Engineer: The target is a YolD-like family protein from Bacillus.

Target sequence: MESWEKNFNAWQKSNELIYVEMMKQKKGRTRVYGRLLSFDMNEGYVQIYNDDEKSVHKLSFGEIDHISSTKH

Starting antibody Fv: VH: QVQLQESGPGLVKPSETLSLTCTVSGGSINEEYFAWGWIRQPPGKGLEWIGSINSKGKTYYNPSLKSRVTISVDTSKNQFSLKMNSMTAADTAVYYCARLVILGPTADDDFLNSMMDYWGQGTLVTVSS VL: QSALTQPPSVSGAPGQRVAISCTGSSANIGEDHSVHWYQQLPRTAPKLLIYGNNVRPSGVPDRFSGSQSGTSASLVITGLQPEDEADYFCQSTDSRTGSQVFGTGTKVTVL

Here is the predicted structure of the unmutated complex.
């Protein structure tokens, strides 16, 4: 079992604030914050809701450099 | 910033059909994890969900209203609409449109967990002869 | 139509703590069914206050908190302020019908 899947299951249940660091391809937008709504290990994506912006971000695993909880 | 605005007649005769439209600005009506809903509130009373439509066109209706309600989307106008047949005085209420965020495990699990993060200002509909 | 059960009213003096219960069934409150809360100030549209049982969106004061246990949920207001005088509604999703189900509503009065 991949550590990502175990973490995703825990974060989704806790509504824990997480962040995603994007693969560097452009200046700016290197980090996205939110609550994990869903993920798909087969299709390779996460969906994150940011309640400050009231926005949903669908991020493919290929776009992700790092993903973690803000609680550390 | 996303905004929702209800439009339609404020007065409906008994037995006639209510037709309301909600215009969405500042965001797309087609986004996968959003659904679009109608809620009403009779004066001085609580909130009653009428129904919703998701990005794939699937509708959910309040079972008590299902026989006379239709919700639809016009993506070219970024709008969704409510039609409610056979209106009576009991249907007098403020009608709200709202955006639902699907919080379930997938976008297809909207039957499990959704919440309303944007609301329109509401429009009073009075049913009177 | 089913509704989630809330007390019709609660009251408290400024600075006090009030709690609002929201009771449902296993079809609409539980492990897969989060409870969400809305504040409705007089003559305004409802506003999302708490989602996912306990998550406070940006702009909501930290004196508001939520919890869920079994088939019930609770909204707690600590340090009650005059501007908290409003109607409060819980809401969840009913798995039998896919319906969004609101609570009966609670009027909070600040004495």
């Amino acid at each position: 079992m991949e550590s990502w899947e175990k973490n995703f299951n825990a974060w989704q249940k806790s509504n824990e604030l997480i962040y995603v660091e994007m693969m560097k391809q452009k200046k700016g937008r290197t980090r996205v914050y939110g609550r994990l709504l869903s993920f798909d290990m087969n299709e390779g994506y996460v969906q994150i809701y940011n309640d400050d912006e009231k926005s949903v971000h669908k991020l493919s695993f290929g776009e992700i450099d790092h993903i973690s909880s803000t609680k550390h | 910033q996303v905004q929702l605005q209800e439009s339609g007649p404020g007065l409906v005769k008994p037995s006639e059909t209510l037709s309301l439209t909600c215009t969405v600005s500042g965001g797309s009506i087609n986004e996968e994890y959003f659904a679009w809903g109608w809620i009403r509130q009779p004066p001085g009373k609580g909130l009653e969900w009428i129904g919703s439509i998701n990005s794939k066109g699937k509708t959910y209706y309040n079972p008590s209203l299902k026989s006379r309600v239709t919700i639809s989307v016009d993506t070219s106008k970024n709008q969704f609409s409510l039609k409610m047949n056979s209106m009576t005085a009991a249907d007098t209420a403020v009608y709200y449109c709202a955006r639902l965020v699907i919080l379930g495990p997938t976008a297809d699990d909207d039957f499990l967990n959704s919440m309303m993060d944007y609301w329109g200002q509401g429009t009073l509909v009075t049913v009177s002869s | 139509q089913s509704a989630l059960t809330q007390p019709p009213s609660v009251s408290g003096a400024p600075g006090q703590r009030v709690a609002i219960s929201c009771t449902g069934s296993s079809a609409n409150i539980g492990e897969d069914h989060s409870v969400h809360w809305y504040q409705q100030l007089p003559r305004t549209a409802p506003k999302l206050l708490i989602y996912g049982n306990n998550v406070r969106p940006s702009g909501v004061p930290d004196r508001f908190s939520g919890s869920q246990s079994g088939t019930s949920a609770s909204l707690v207001i600590t340090g009650l302020q005059p501007e908290d005088e409003a109607d409060y509604f819980c809401q969840s999703t009913d798995s039998r019908t896919g319906s969004q189900v609101f609570g009966t509503g609670t009027k909070v009065t600040v004495l």

Analyst: Every structure described here, and every gain, loss or lack of change, is computed rather than measured.

Engineer: Numbering sequentially along the heavy chain (HC) and light chain (LC), what does I to V at HC position 102 do?

Analyst: It ranks worse than the starting design, which remains the incumbent. HC I102, in CDR-H3, only grazes target L37, and with valine the complex cannot be modelled reliably. So faint a contact does not explain the loss.

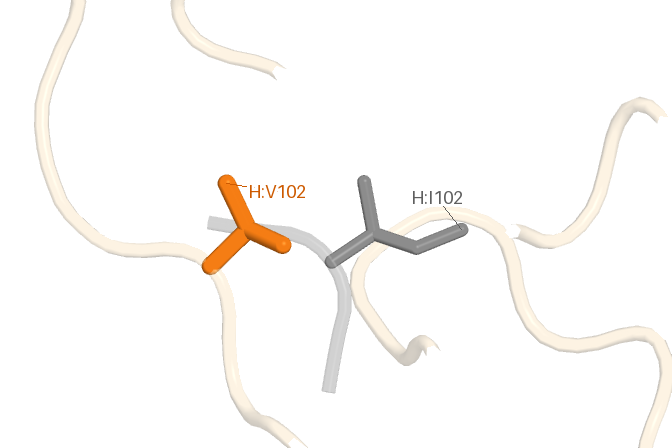
The I to V swap at HC 102, with the old side chain gray and the new orange; target residues, blue in close-ups, are too distant to appear here. Only one of the repeated predictions is pictured each time, with dashes for its possible hydrogen bonds; the text follows the consensus of the predictions, so the two can differ.

Engineer: And I to F at the same position?

Analyst: That is predicted to be tolerated, without gain, so isoleucine stays. Phenylalanine also just brushes target L37, while HC Y33 loses its hydrogen bond to target S38. The added bulk finds no firmer contact.

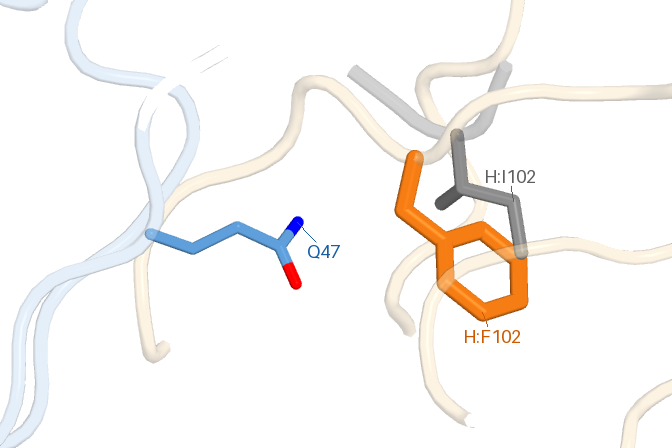
The I to F swap at HC 102, with target Q47.

Engineer: What about V to I at HC position 101?

Analyst: Predicted affinity is lower. HC V101, in CDR-H3, rests against target Y49, whereas the isoleucine variant has no dependable placement. The space may be too snug for an extra carbon.

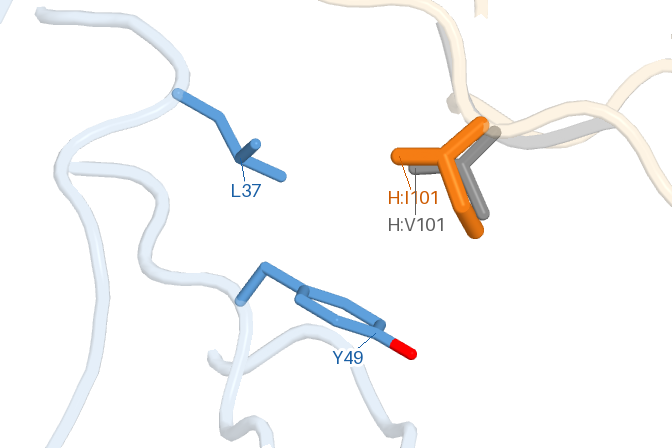
The V to I swap at HC 101, with target L37 and Y49.

Engineer: How does Y to W at HC position 118 fare?

Analyst: It ranks about level, and the incumbent stays. At this end of CDR-H3, either ring lies against target K54, although the swap costs the hydrogen bond from the HC D117 backbone to that lysine. Both aromatic faces plausibly suit lysine's long hydrocarbon stem.

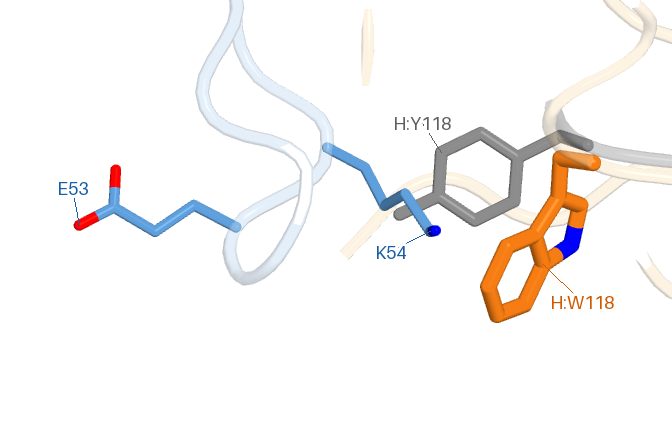
The Y to W swap at HC 118, with target E53 and K54.

Engineer: And Y to R at that position?

Analyst: This is predicted to be severely damaging. The ring that met target K54 is gone, and no convincing arrangement of the complex emerges. Putting a positive charge beside a lysine, in place of an aromatic face, is a likely cause.

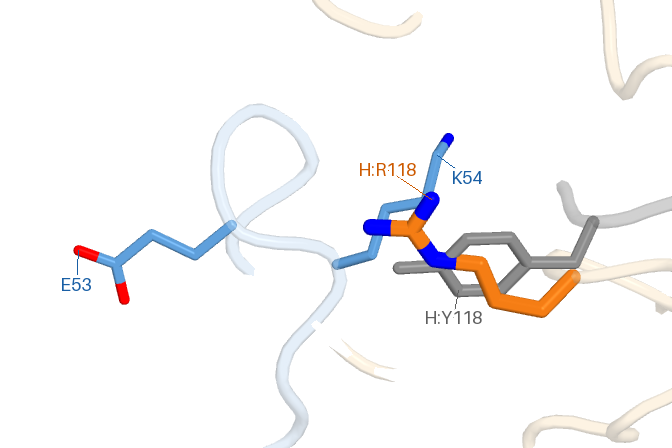
The Y to R swap at HC 118, with target E53 and K54.

Engineer: What happens with L to Y at HC position 112?

Analyst: Predicted affinity is essentially unchanged, so leucine stays. Neither side chain makes lasting contact with the target from this part of CDR-H3.

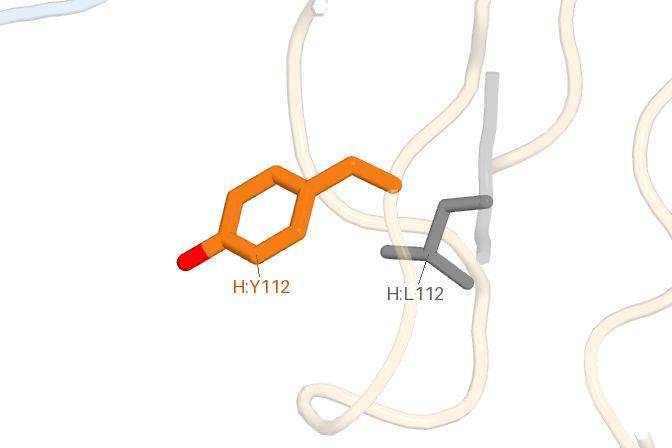
The L to Y swap at HC 112, with no target residue near enough to show.

Engineer: What does P to R at LC position 57 do?

Analyst: The modelled interface deteriorates. LC P57, in CDR-L2, sits against target D51, but the arginine variant cannot be placed with confidence. Arginine might seem a natural partner for aspartate, yet target K54 is also nearby and may repel it.

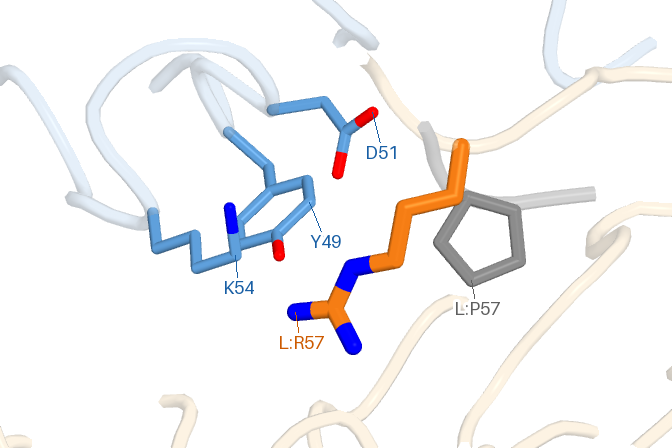
The P to R swap at LC 57, with target Y49, D51 and K54.

Engineer: How about L to Y at HC position 103?

Analyst: The modelled interface improves, making this the new incumbent. Leucine at this CDR-H3 position hardly reaches target L37, while tyrosine settles against it. Elsewhere, the LC S58 backbone gains a hydrogen bond to target D51, and HC Y33 loses its bond to target S38. The broad ring probably helps by covering more of the target's hydrophobic side chain.

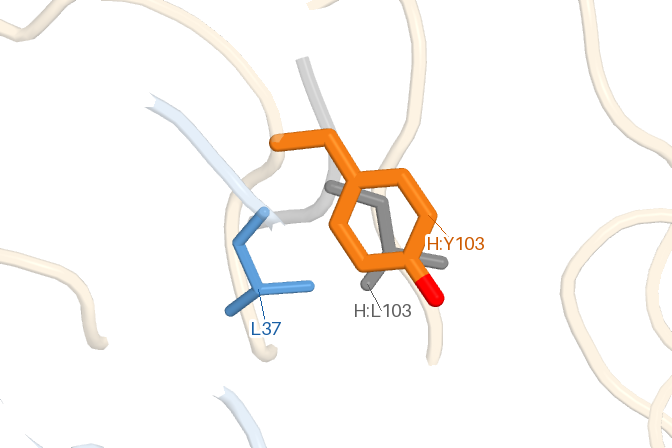
The L to Y swap at HC 103, with target L37.

Engineer: With that carried forward, what does D to L at HC position 117 do?

Analyst: It ranks far worse. HC D117, in CDR-H3, lies against target Y49 and hydrogen-bonds to it, while its backbone bonds to target K54. The leucine variant yields no trustworthy pose. Leucine is similar in shape but its side chain cannot hydrogen-bond, which suggests that polarity matters here.

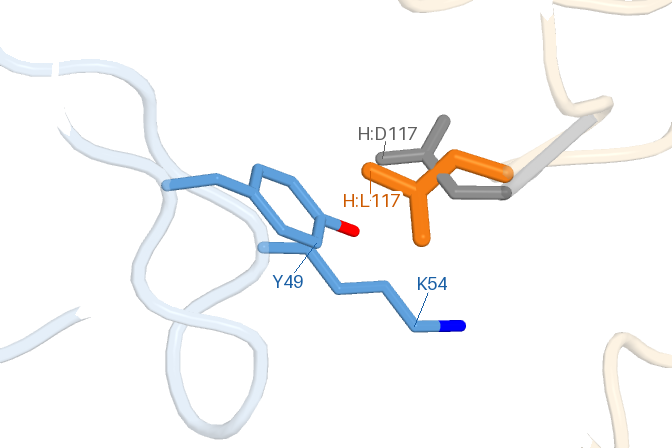
The D to L swap at HC 117, overlaid on the earlier design's pose, with target Y49 and K54.

Engineer: And Y to F at LC position 51?

Analyst: The swap is predicted to weaken binding. This framework residue still presses against target R35, Y49 and D51, but without its hydroxyl it loses the hydrogen bond to D51. LC P57 and the LC S58 backbone also lose contact with that aspartate, so the hydroxyl may help organize the whole patch.

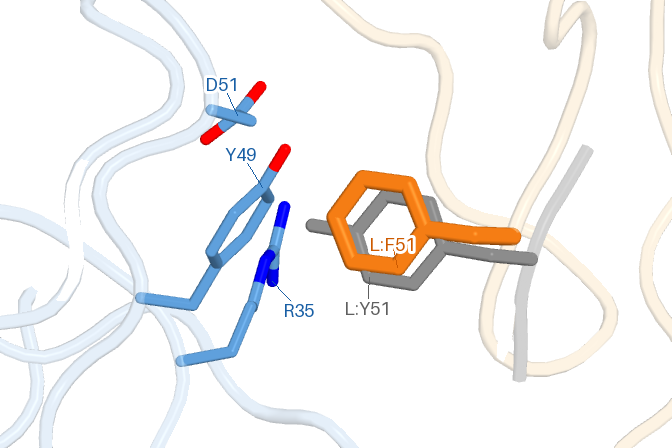
The Y to F swap at LC 51, with target R35, Y49 and D51.

Engineer: What comes of D to P at HC position 109?

Analyst: The ranking holds steady, and the swap is not kept. Neither residue engages the target consistently from this CDR-H3 site. A salt bridge appears between LC E31 and target K13, without evident benefit.

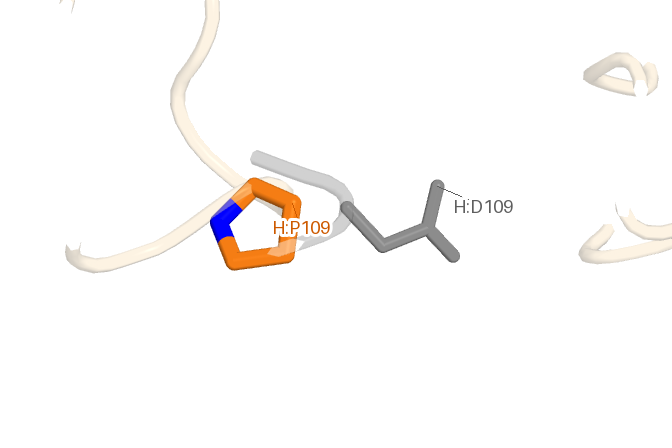
The D to P swap at HC 109, with no target residue in range.

Engineer: What about M to F at HC position 115?

Analyst: Predicted affinity is higher, and this becomes the incumbent, with HC Y103 retained. Both side chains meet target Y49 from CDR-H3, so the partner is unchanged. A rigid aromatic ring may fit against that tyrosine better than flexible methionine does.

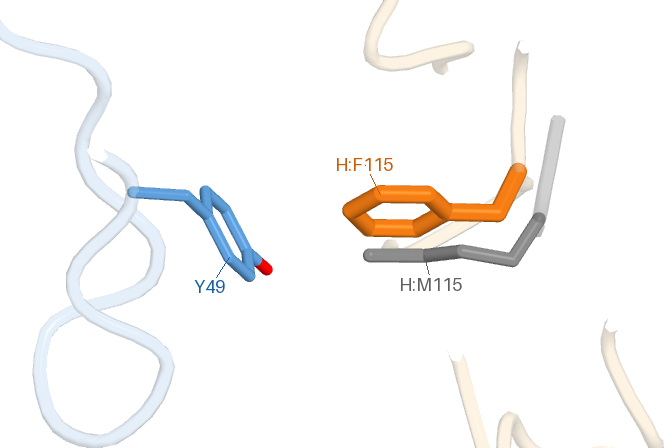
The M to F swap at HC 115, with target Y49.

Engineer: How does the trial of T to P at HC position 106 turn out?

Analyst: It ranks worse, so threonine stays. Threonine has no stable target contact, whereas proline leans against target D40. That added contact does not explain the decline; perhaps proline restricts the CDR-H3 backbone unfavorably.

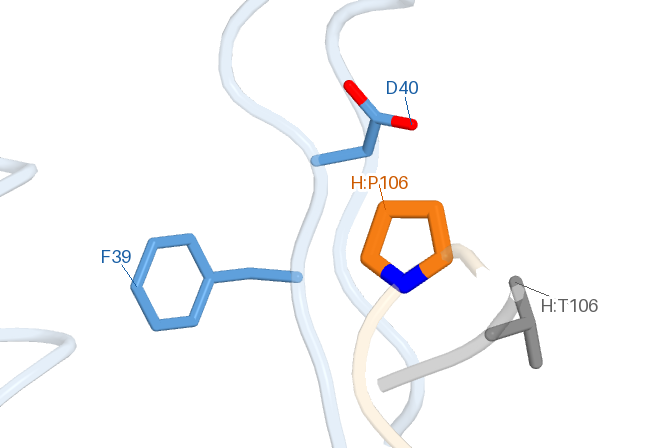
The T to P swap at HC 106, with target F39 and D40.

Engineer: And Y to S at HC position 33?

Analyst: This is predicted to be damaging. In the incumbent, this CDR-H1 tyrosine spreads across target Q47, V56 and K58. Serine keeps the V56 contact and hydrogen-bonds to Q47. Elsewhere, HC V101 gains contact with target L37, HC G104 forms a backbone-to-backbone hydrogen bond with that leucine, and LC E31 forms a salt bridge with target K13. However, hydrogen bonds from the HC I102 backbone to target Q47 and from LC N54 to target N15 disappear. The gains apparently cannot replace those bonds and the ring's broad coverage.

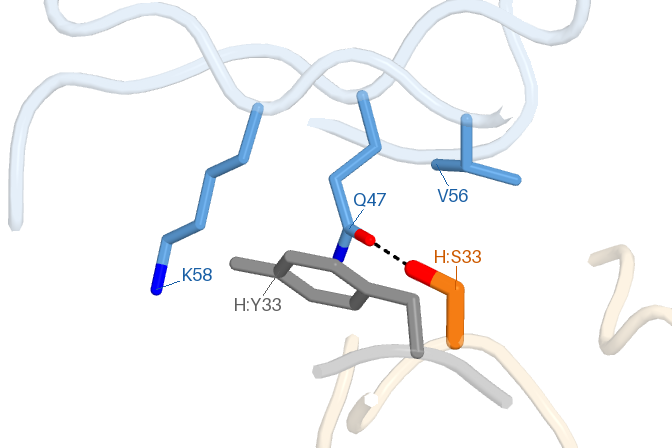
The Y to S swap at HC 33, with target Q47, V56 and K58.

Engineer: What does F to Y at HC position 34 do?

Analyst: It is predicted to be tolerated, leaving the incumbent in place. Either CDR-H1 ring rests on target V56, and tyrosine adds a hydrogen bond to that residue's backbone. The bond may only repay the cost of removing the hydroxyl from water.

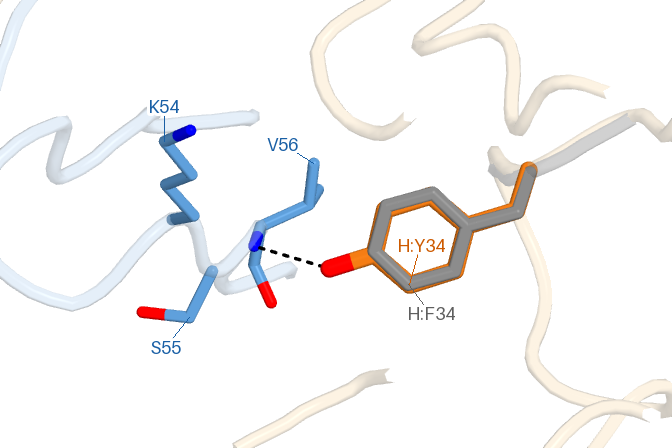
The F to Y swap at HC 34, with target K54, S55 and V56.

Engineer: How about D to S at HC position 110?

Analyst: Predicted affinity stays about the same, and aspartate remains. Neither residue has a persistent target partner, so this CDR-H3 charge seems dispensable.

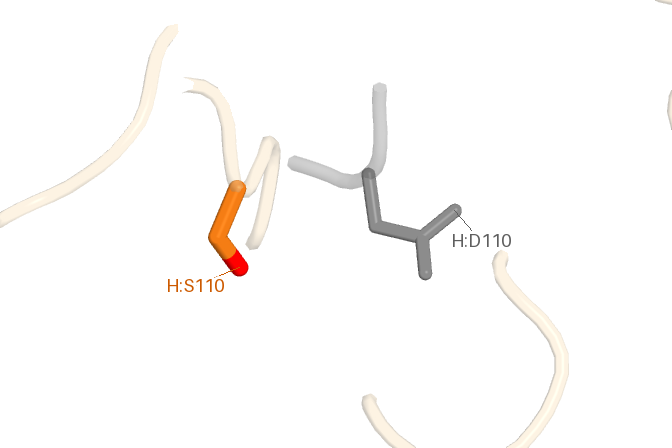
The D to S swap at HC 110, with the old binder overlaid on the new pose and no target residue in range.

Engineer: And P to M at LC position 57?

Analyst: It ranks alongside the incumbent and is not adopted. Proline touches target D51, while methionine also reaches target Y49 and K54. Meanwhile, LC Y51 loses its contacts with target R35 and D51, including the hydrogen bond, so gains and losses may cancel. Since a long neutral side chain fits, charge looks a likelier problem than length for the earlier arginine.

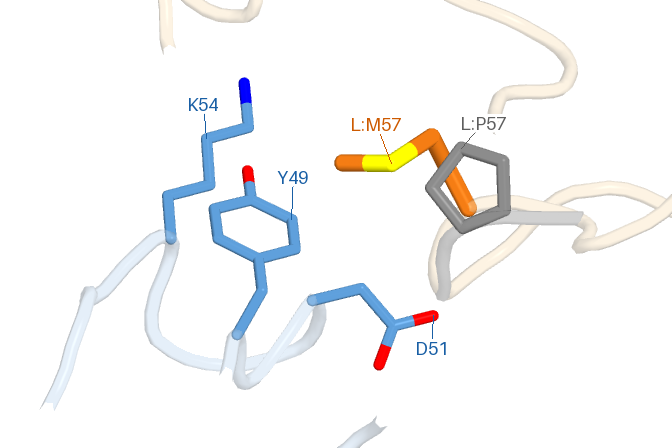
The P to M swap at LC 57, with target Y49, D51 and K54.

Engineer: What happens with F to R at HC position 111?

Analyst: Predicted affinity is lower, so phenylalanine stays. Neither side chain holds a steady contact with the target from this CDR-H3 position, and the contacts leave the result unexplained.

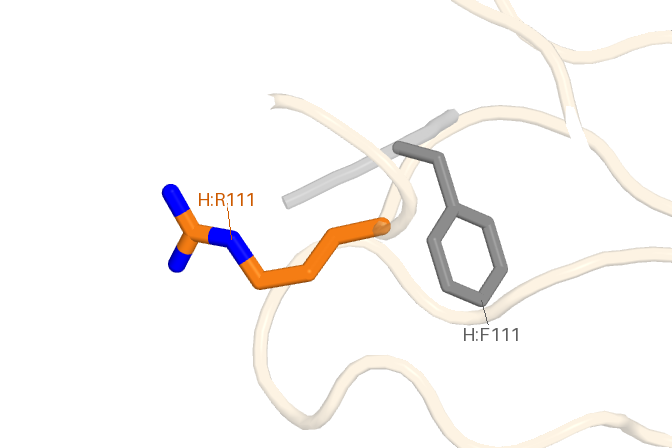
The F to R swap at HC 111, with the old binder overlaid on the new pose and no target residue in range.

Engineer: Which design is best overall?

Analyst: The one combining L to Y at HC position 103 with M to F at HC position 115. It ranks far better than the start, and its interface is predicted with moderate confidence.

Final sequence: VH: QVQLQESGPGLVKPSETLSLTCTVSGGSINEEYFAWGWIRQPPGKGLEWIGSINSKGKTYYNPSLKSRVTISVDTSKNQFSLKMNSMTAADTAVYYCARLVIYGPTADDDFLNSFMDYWGQGTLVTVSS VL: QSALTQPPSVSGAPGQRVAISCTGSSANIGEDHSVHWYQQLPRTAPKLLIYGNNVRPSGVPDRFSGSQSGTSASLVITGLQPEDEADYFCQSTDSRTGSQVFGTGTKVTVL

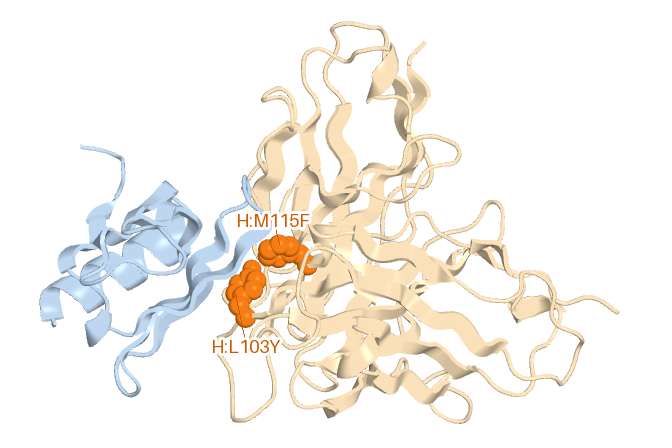
The whole final complex, with the target pale blue, the binder pale orange, and the changed side chains HC Y103 and F115 as orange spheres.

Engineer: What does this target want from a binder?

Analyst: The predictions favor aromatic rings against its strands: HC Y103 on target L37, HC F115 on target Y49, and HC Y33 across target Q47, V56 and K58. Either F or Y suits HC 34 against target V56, and either Y or W suits HC 118 against target K54.

They also favor specific polar partners, with HC D117 bonding to target Y49 and the LC Y51 hydroxyl to target D51. The salt bridge from HC E32 to target K58 persists, as do hydrogen bonds from HC R99 to the target K54 backbone and from CDR-L2 to target N15 and D52, though no trial tests them directly.

The modelled interface prefers valine to isoleucine at HC 101, but isoleucine or phenylalanine to valine at HC 102, and accepts proline or methionine at LC 57. The predictions argue most strongly against leucine at HC 117 and arginine at HC 118, and also against arginine at LC 57 or HC 111, serine at HC 33, phenylalanine at LC 51 and proline at HC 106. Extra contacts alone do not ensure a better ranking; the predicted gains come from placing rings where hydrophobic side chains already meet the target.